Scientist: The target is a MIP18 family-like domain-containing protein from the Patescibacteria group: MAKINIKQIKEKLTEVLDPELNISIVDLGLIYETKQLKNYKISILMTLTSMGCPLISTIEQEIKNKLGELGIPENKIEVKLTFDPPWTMDMMSKRAKAMLGI
The starting binder is a nanobody, numbered sequentially along its chain: EVQLQASGGGLVQAGGSLRLSCAASGSNFKINIMAWYRQSPGKERELVAKSIGRWTVYADSVKGRFTISNDAAKNTVDLQMNSLKPEDTAVYYCNARVGGPGTPFEYSRNVWGQGTQVTVSS

The two are predicted to dock like this:
Amino acid sequence: MAKINIKQIKEKLTEVLDPELNISIVDLGLIYETKQLKNYKISILMTLTSMGCPLISTIEQEIKNKLGELGIPENKIEVKLTFDPPWTMDMMSKRAKAMLGI
Amino acid sequence: EVQLQASGGGLVQAGGSLRLSCAASGSNFKINIMAWYRQSPGKERELVAKSIGRWTVYADSVKGRFTISNDAAKNTVDLQMNSLKPEDTAVYYCNARVGGPGTPFEYSRNVWGQGTQVTVSS
């Protein structure tokens, strides 16, 4: 098992793009929590900009691909979806807001 | 190369309505954002309405009166302008942020249409 550095995981997540906007899911404010659990498992709690988004499986697979570059096996990565709290535009980073002109 | 074509401007009396339309044409492009801006003489160009995927953003001065809508199949964006006021008099410009399909947003570029005059008389 690769040693898990939560800081490296969070940095790698910045490379995961929302497939609709092609903006980092971190910049969009979609990541609520990143935790290391027992047995070197990584738990990622995230949201979407709307409840009906069909792209969650695409985003989940890209998360697993990017963390795989750190040597983390897919079976050690758990991605959970929540809408509590609901996402709002204020959760976006200043960088993402500037990109979108809002 | 992507080109934007705006239409629908004109002269109306205060309280009236106009519908502006903007069509994007070209090959091998993805529209990330479509927007309407306006510019009055002696003033800077200002955002009127922006459509970002499923989201819409409006200038405070037009909220409740203007509605932006898009048709992704036709690559068009319309601006329905109701309850028009003389201060809405301006040249209206459509704008699109365009990129290649699947490319990161930061590589997208702005494309501007020709302006269309909207004049609202008292």
How does it sit?

Colleague: All structures and binding outcomes here are computed, not measured. In CDR1, K30 hydrogen-bonds to the backbone of target E20, and I33 rests on target L100. In CDR2, K50 bonds to the backbone of target L100 and G101, R54 forms a salt bridge with target E20, and W55 lies against target L21, T49, W87, M89 and M92. In CDR3, F105 touches target I23, M99 and L100, while E106 pairs with target R95.

Scientist: What comes of R to K at position 54, R to E at 97 and G to A at 102?

Colleague: Predicted binding is reduced, with no reliable pose. R54 had bonded to target E20 and T49, while the other two only grazed the target. Lysine keeps the charge with fewer hydrogen-bond donors, but no single mutation can be blamed.

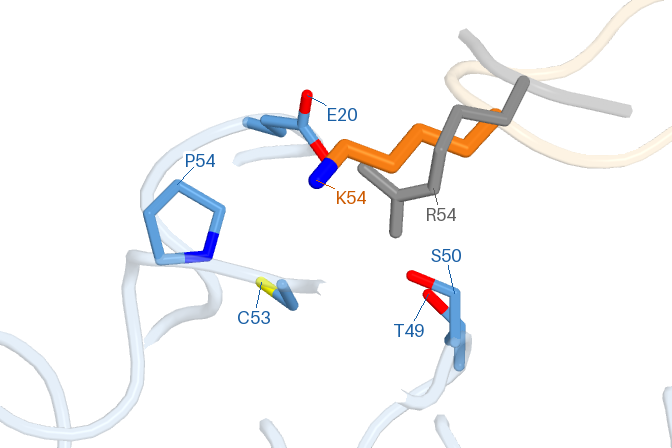
R to K at 54 near target E20, T49 and S50, with the old side chain gray, the new one orange and target residues blue. Here and below, any dashes link polar atoms that lie close in one sampled model; the text follows the consensus of the predictions, so the two can differ.

Scientist: And I to F at 33, G to L at 102 and E to Y at 106?

Colleague: The modelled interaction gets weaker, and the binder's placement is uncertain. Tyrosine lacks the charge that pairs E106 with target R95, which may contribute.

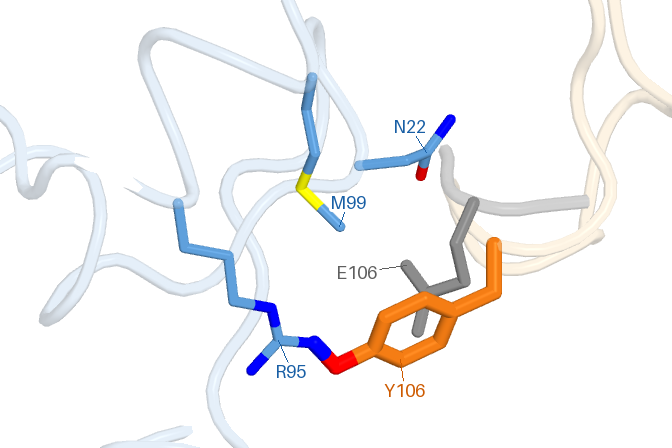
E to Y at 106, with target N22, R95 and M99.

Scientist: What about G to N at 102 with F to I at 105?

Colleague: Predicted binding is essentially unchanged. I105 keeps the backbone hydrogen bond to target N22 and touches I23 and M99, but loses L100. Binder K30 and P101 gain contacts with N22, perhaps compensating. We keep the starting design.

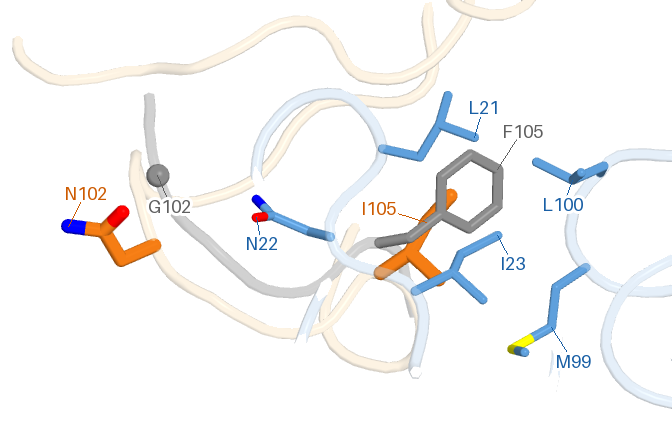
F to I at 105 and G to N at 102, with target N22, I23, M99 and L100.

Scientist: Suppose we make I to L at 52 and W to G at 55?

Colleague: Predicted binding is weaker, and no convincing pose emerges. I52 had touched target L100, and W55 covered a broad, mostly hydrophobic patch. Glycine has no side chain to cover it, a likely cost.

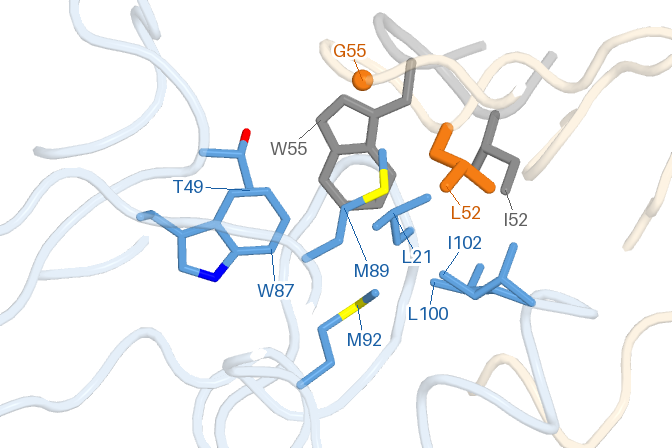
W to G at 55 and I to L at 52, with target L21, W87, M89 and L100.

Scientist: How about N to F at 32, I to F at 33 and N to D at 110?

Colleague: Predicted binding is improved, making this the best design so far. N32 had no steady contact, whereas F32 lies against target L21 and N22, plausibly burying more nonpolar surface. Position 33 still meets target L100, and 110 makes no lasting contact. Binder K30 also gains a bond to the backbone of target P19.

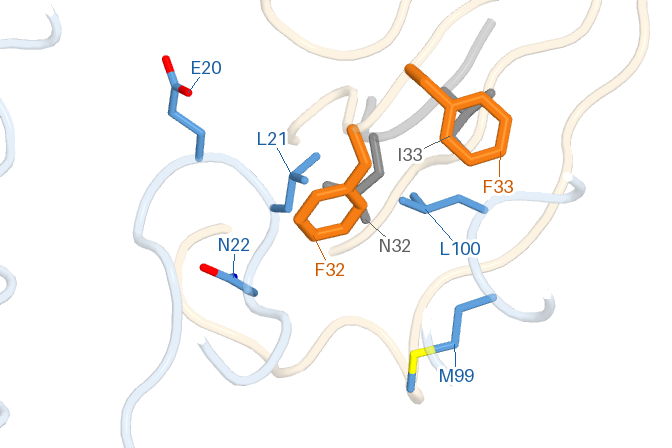
N to F at 32 and I to F at 33, with target L21, N22 and L100.

Scientist: From there, F to P at 32, R to K at 54 and E to I at 106?

Colleague: The modelled interaction gets much weaker, without a dependable pose. The variant removes the ring against target L21, the arginine now bonding to target S50, and the charge facing target R95. Their effects can't be separated.

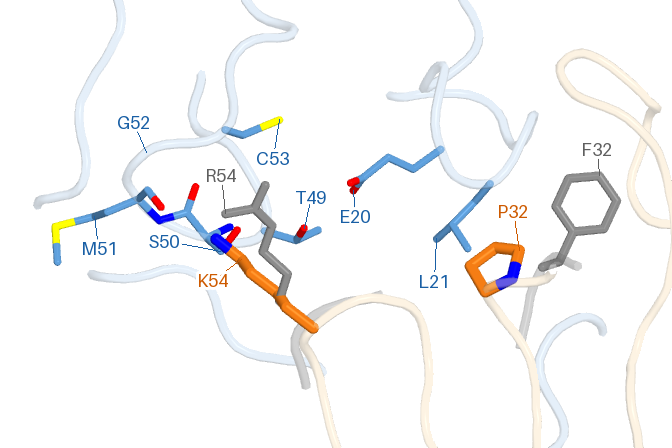
R to K at 54 and F to P at 32, laid onto the earlier pose, with target E20, L21 and S50.

Scientist: What happens with W to F at 55, F to P at 105 and E to P at 106?

Colleague: Predicted binding is reduced, and the pose is unresolved. Proline has no backbone NH to donate, so it could disturb the pairing of 105 with target N22. The acid facing target R95 goes too, and the ring at 55 shrinks.

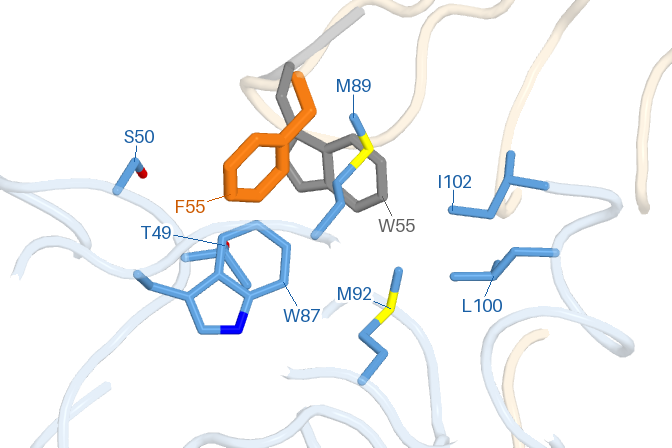
W to F at 55, laid onto the earlier pose, with target T49, W87 and M89.

Scientist: And G to V at 102 alone?

Colleague: Predicted binding stays about level. Valine, like glycine, only brushes target N22, so its bulk seems to add little. The mutation isn't kept.

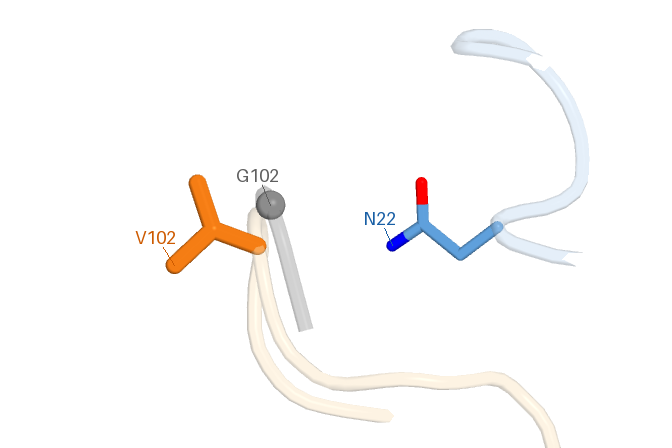
G to V at 102, with target N22.

Scientist: What does F to I at 33, restoring the original residue, do?

Colleague: Predicted binding is stronger, and this becomes the best design so far. Both residues touch target L100, so the contacts don't explain it. It does suggest that the earlier gain came from position 32 or 110.

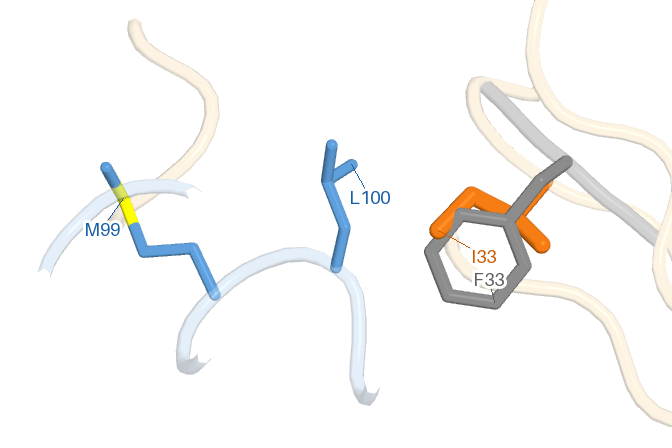
F to I at 33, with target M99 and L100.

Scientist: How do K to Y at 30 and V to M at 57 fare?

Colleague: Predicted binding is greatly reduced, with no trustworthy pose. V57 had only skimmed target M89 and I102, but K30 bonded to the backbone of target P19 and E20. Lysine's flexible, charged tip suits backbone carbonyls, so losing it may be the larger cost.

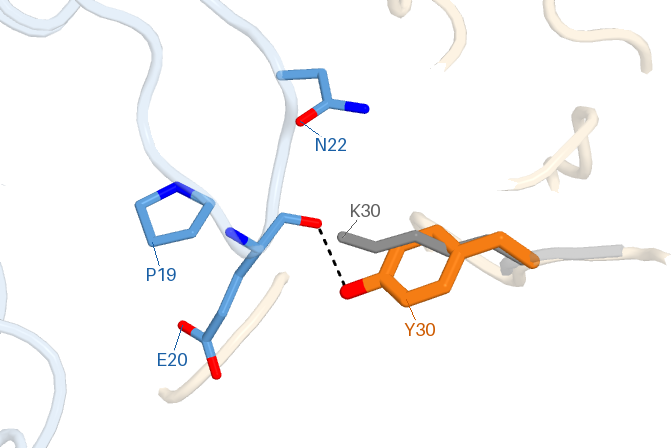
K to Y at 30, with target P19, E20 and N22.

Scientist: What about just F to M at 32?

Colleague: The modelled interaction gets weaker. Phenylalanine sat against target L21 and N22, and methionine hardly reaches them. A broad, rigid ring appears to fit better than a flexible chain.

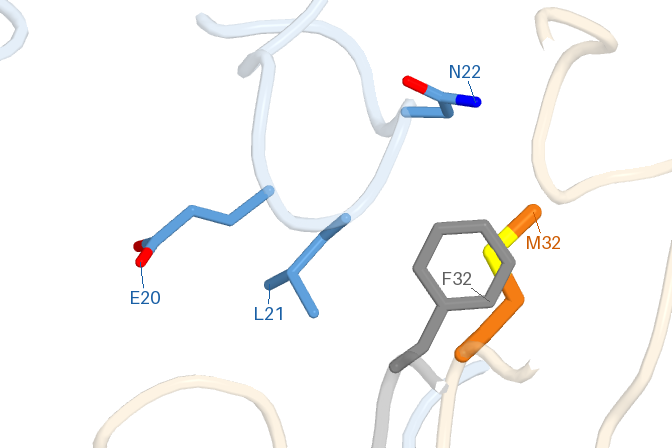
F to M at 32, with target E20, L21 and N22.

Scientist: And K to N at 50, G to E at 102 and P to E at 104?

Colleague: Predicted binding is far weaker, and the binder finds no settled position. Asparagine may be too short to replace K50's bonds to the backbone of target L100 and G101. Two acids also arrive near the target's loop around N22, so the cause is unclear.

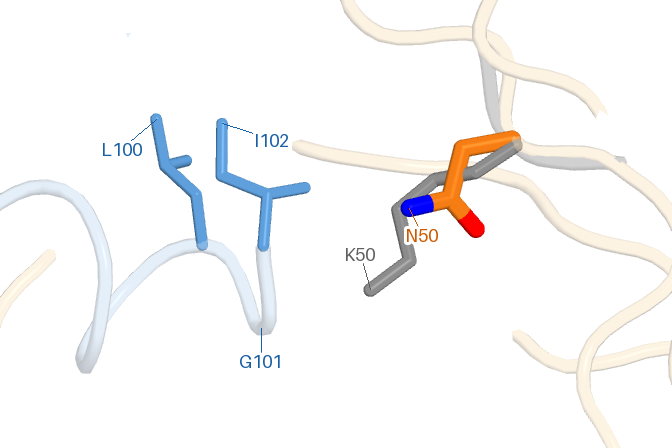
K to N at 50, laid onto the earlier pose, with target L100, G101 and I102.

Scientist: What if we combine W to F at 55 with F to I at 105?

Colleague: Predicted binding is reduced. Both smaller residues keep most of their neighbours but lose target L100, and 105 also loses its backbone bond to target N22. A new bond from binder R97 to the backbone of target M99 apparently doesn't make up for that.

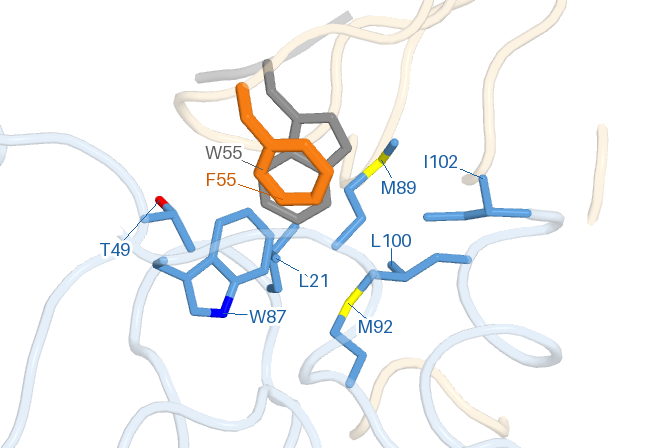
W to F at 55, with target W87, M89, M92 and L100.

Scientist: How about G to L at 53 and T to I at 103?

Colleague: The modelled interaction gets stronger, so both join the best design so far. Glycine scarcely met target L21, while leucine presses against E20 and L21, the likelier source of the gain. Position 103 keeps its backbone bond to target N22. Binder R54 gains a bond to target T49, though W55 and I52 give up some packing.

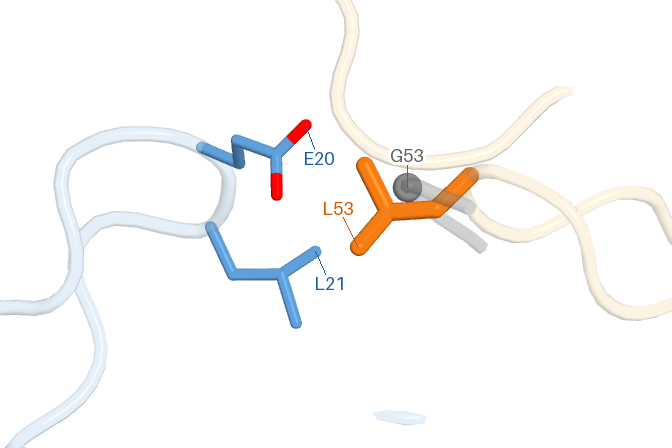
G to L at 53, with target E20 and L21.

Scientist: On this background, what do G to N at 102 and F to I at 105 do?

Colleague: Predicted binding is much weaker. I105 again keeps its bond to target N22 and loses L100, while hydrogen bonds appear elsewhere. The contacts don't explain why a previously neutral pair is now costly, but its effect evidently depends on the surrounding sequence.

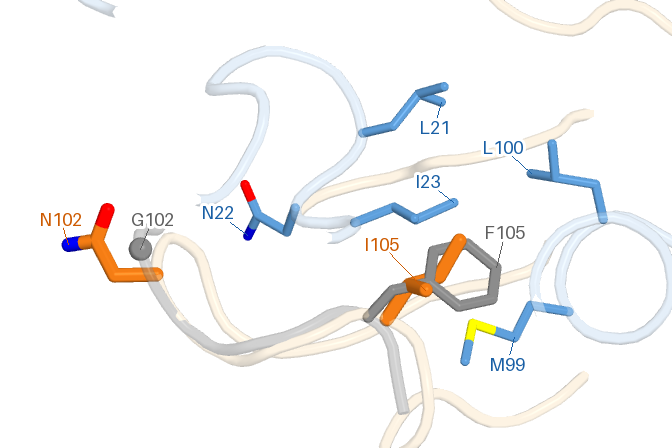
F to I at 105 and G to N at 102, with target N22, I23, M99 and L100.

Scientist: And R to Q at 54, V to M at 57 and G to N at 102?

Colleague: Predicted binding is improved, and all three enter the best design so far. Q54 gives up the salt bridge to target E20 and the bonds to T49 and S50, so those seem dispensable here. M57 reaches target I102, which valine only grazed. N102 makes little contact, but binder K30 and P101 gain bonds to target N22. No one mutation can take the credit.

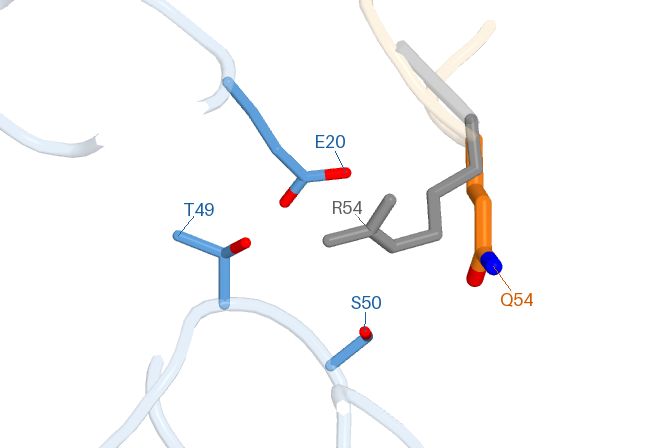
R to Q at 54, with target E20, T49 and S50.

Scientist: What does E to W at 106 do by itself?

Colleague: The modelled interaction gets far weaker. Tryptophan still touches target M99 but loses the salt bridge to R95, and binder G100 loses its backbone bond to target N22. Charge pairing seems to matter more than bulk here, consistent with the other variants at 106.

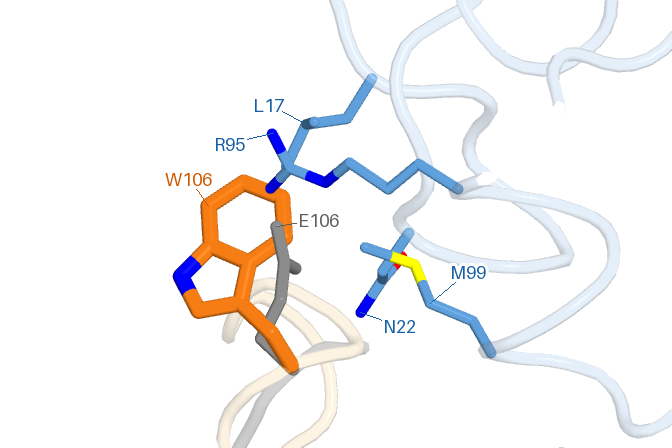
E to W at 106, with target N22, R95 and M99.

Scientist: And K to E at 30?

Colleague: Predicted binding is weaker. K30 bonded to target P19 and N22 and lay against E20, whereas glutamate only brushes N22. It cannot donate to a backbone carbonyl and may be repelled by target E20. Binder P101 also loses its bond to N22.

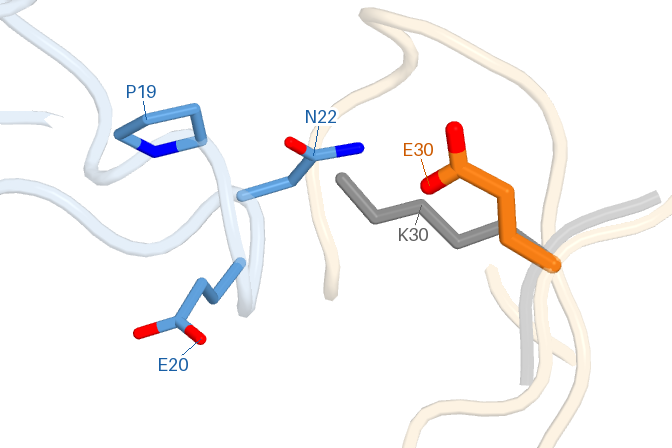
K to E at 30, with target P19, E20 and N22.

Scientist: What about L to S at 53, P to A at 104 and F to W at 105?

Colleague: Predicted binding is sharply reduced. S53 trades packing against target E20 and L21 for a hydrogen bond to E20, and A104 loosens the contact with target L17. W105 keeps phenylalanine's contacts, so lost packing at the other two positions is a plausible cause.

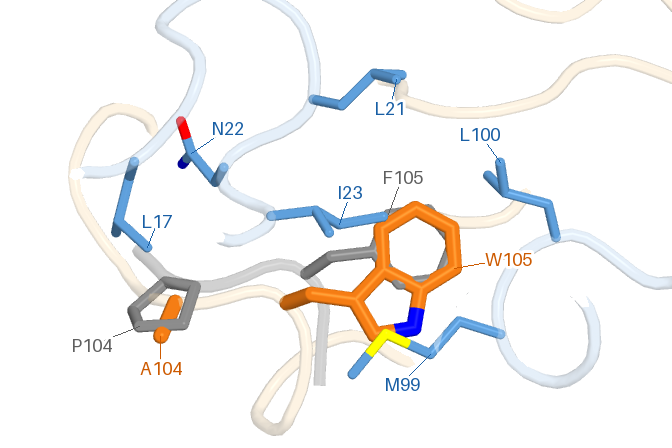
F to W at 105 and P to A at 104, with target L17, N22, I23 and L100.

Scientist: Which design comes out best overall?

Colleague: The one carrying F32, L53, Q54, M57, N102, I103 and D110: EVQLQASGGGLVQAGGSLRLSCAASGSNFKIFIMAWYRQSPGKERELVAKSILQWTMYADSVKGRFTISNDAAKNTVDLQMNSLKPEDTAVYYCNARVGGPNIPFEYSRDVWGQGTQVTVSS
Its predicted binding is far stronger than the starting design's, with moderate confidence in the modelled interface.

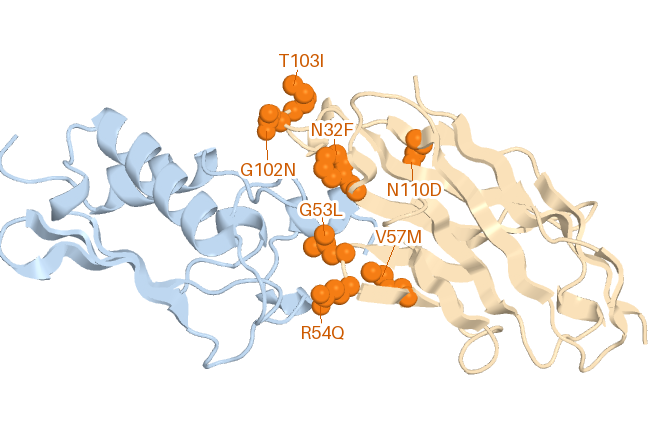
The final complex, with the target pale blue, the binder pale orange and side chains that differ from the start as orange spheres.

Scientist: So what does this target want from a binder?

Colleague: The predictions favor nonpolar cover for target L21 and L100, with polar anchors around it. That means an aromatic ring at binder position 32 and leucine at 53 against L21, and isoleucine at 33 and phenylalanine at 105 against L100. The best design also keeps W55 over target W87 and M89, K50 bonding to the target's backbone, and a CDR3 backbone that bonds to target N22.

The best-supported charges are lysine at 30, beside target P19 and E20, and glutamate at 106, facing target R95. Positions 54 and 102 look more tolerant, though that depends on the accompanying mutations. The predictions argue against an acid at 30, losing the acid at 106, a ring at 33, and shrinking the side chains at 32, 53, 55 or 105, although several of those reductions appear only in combination.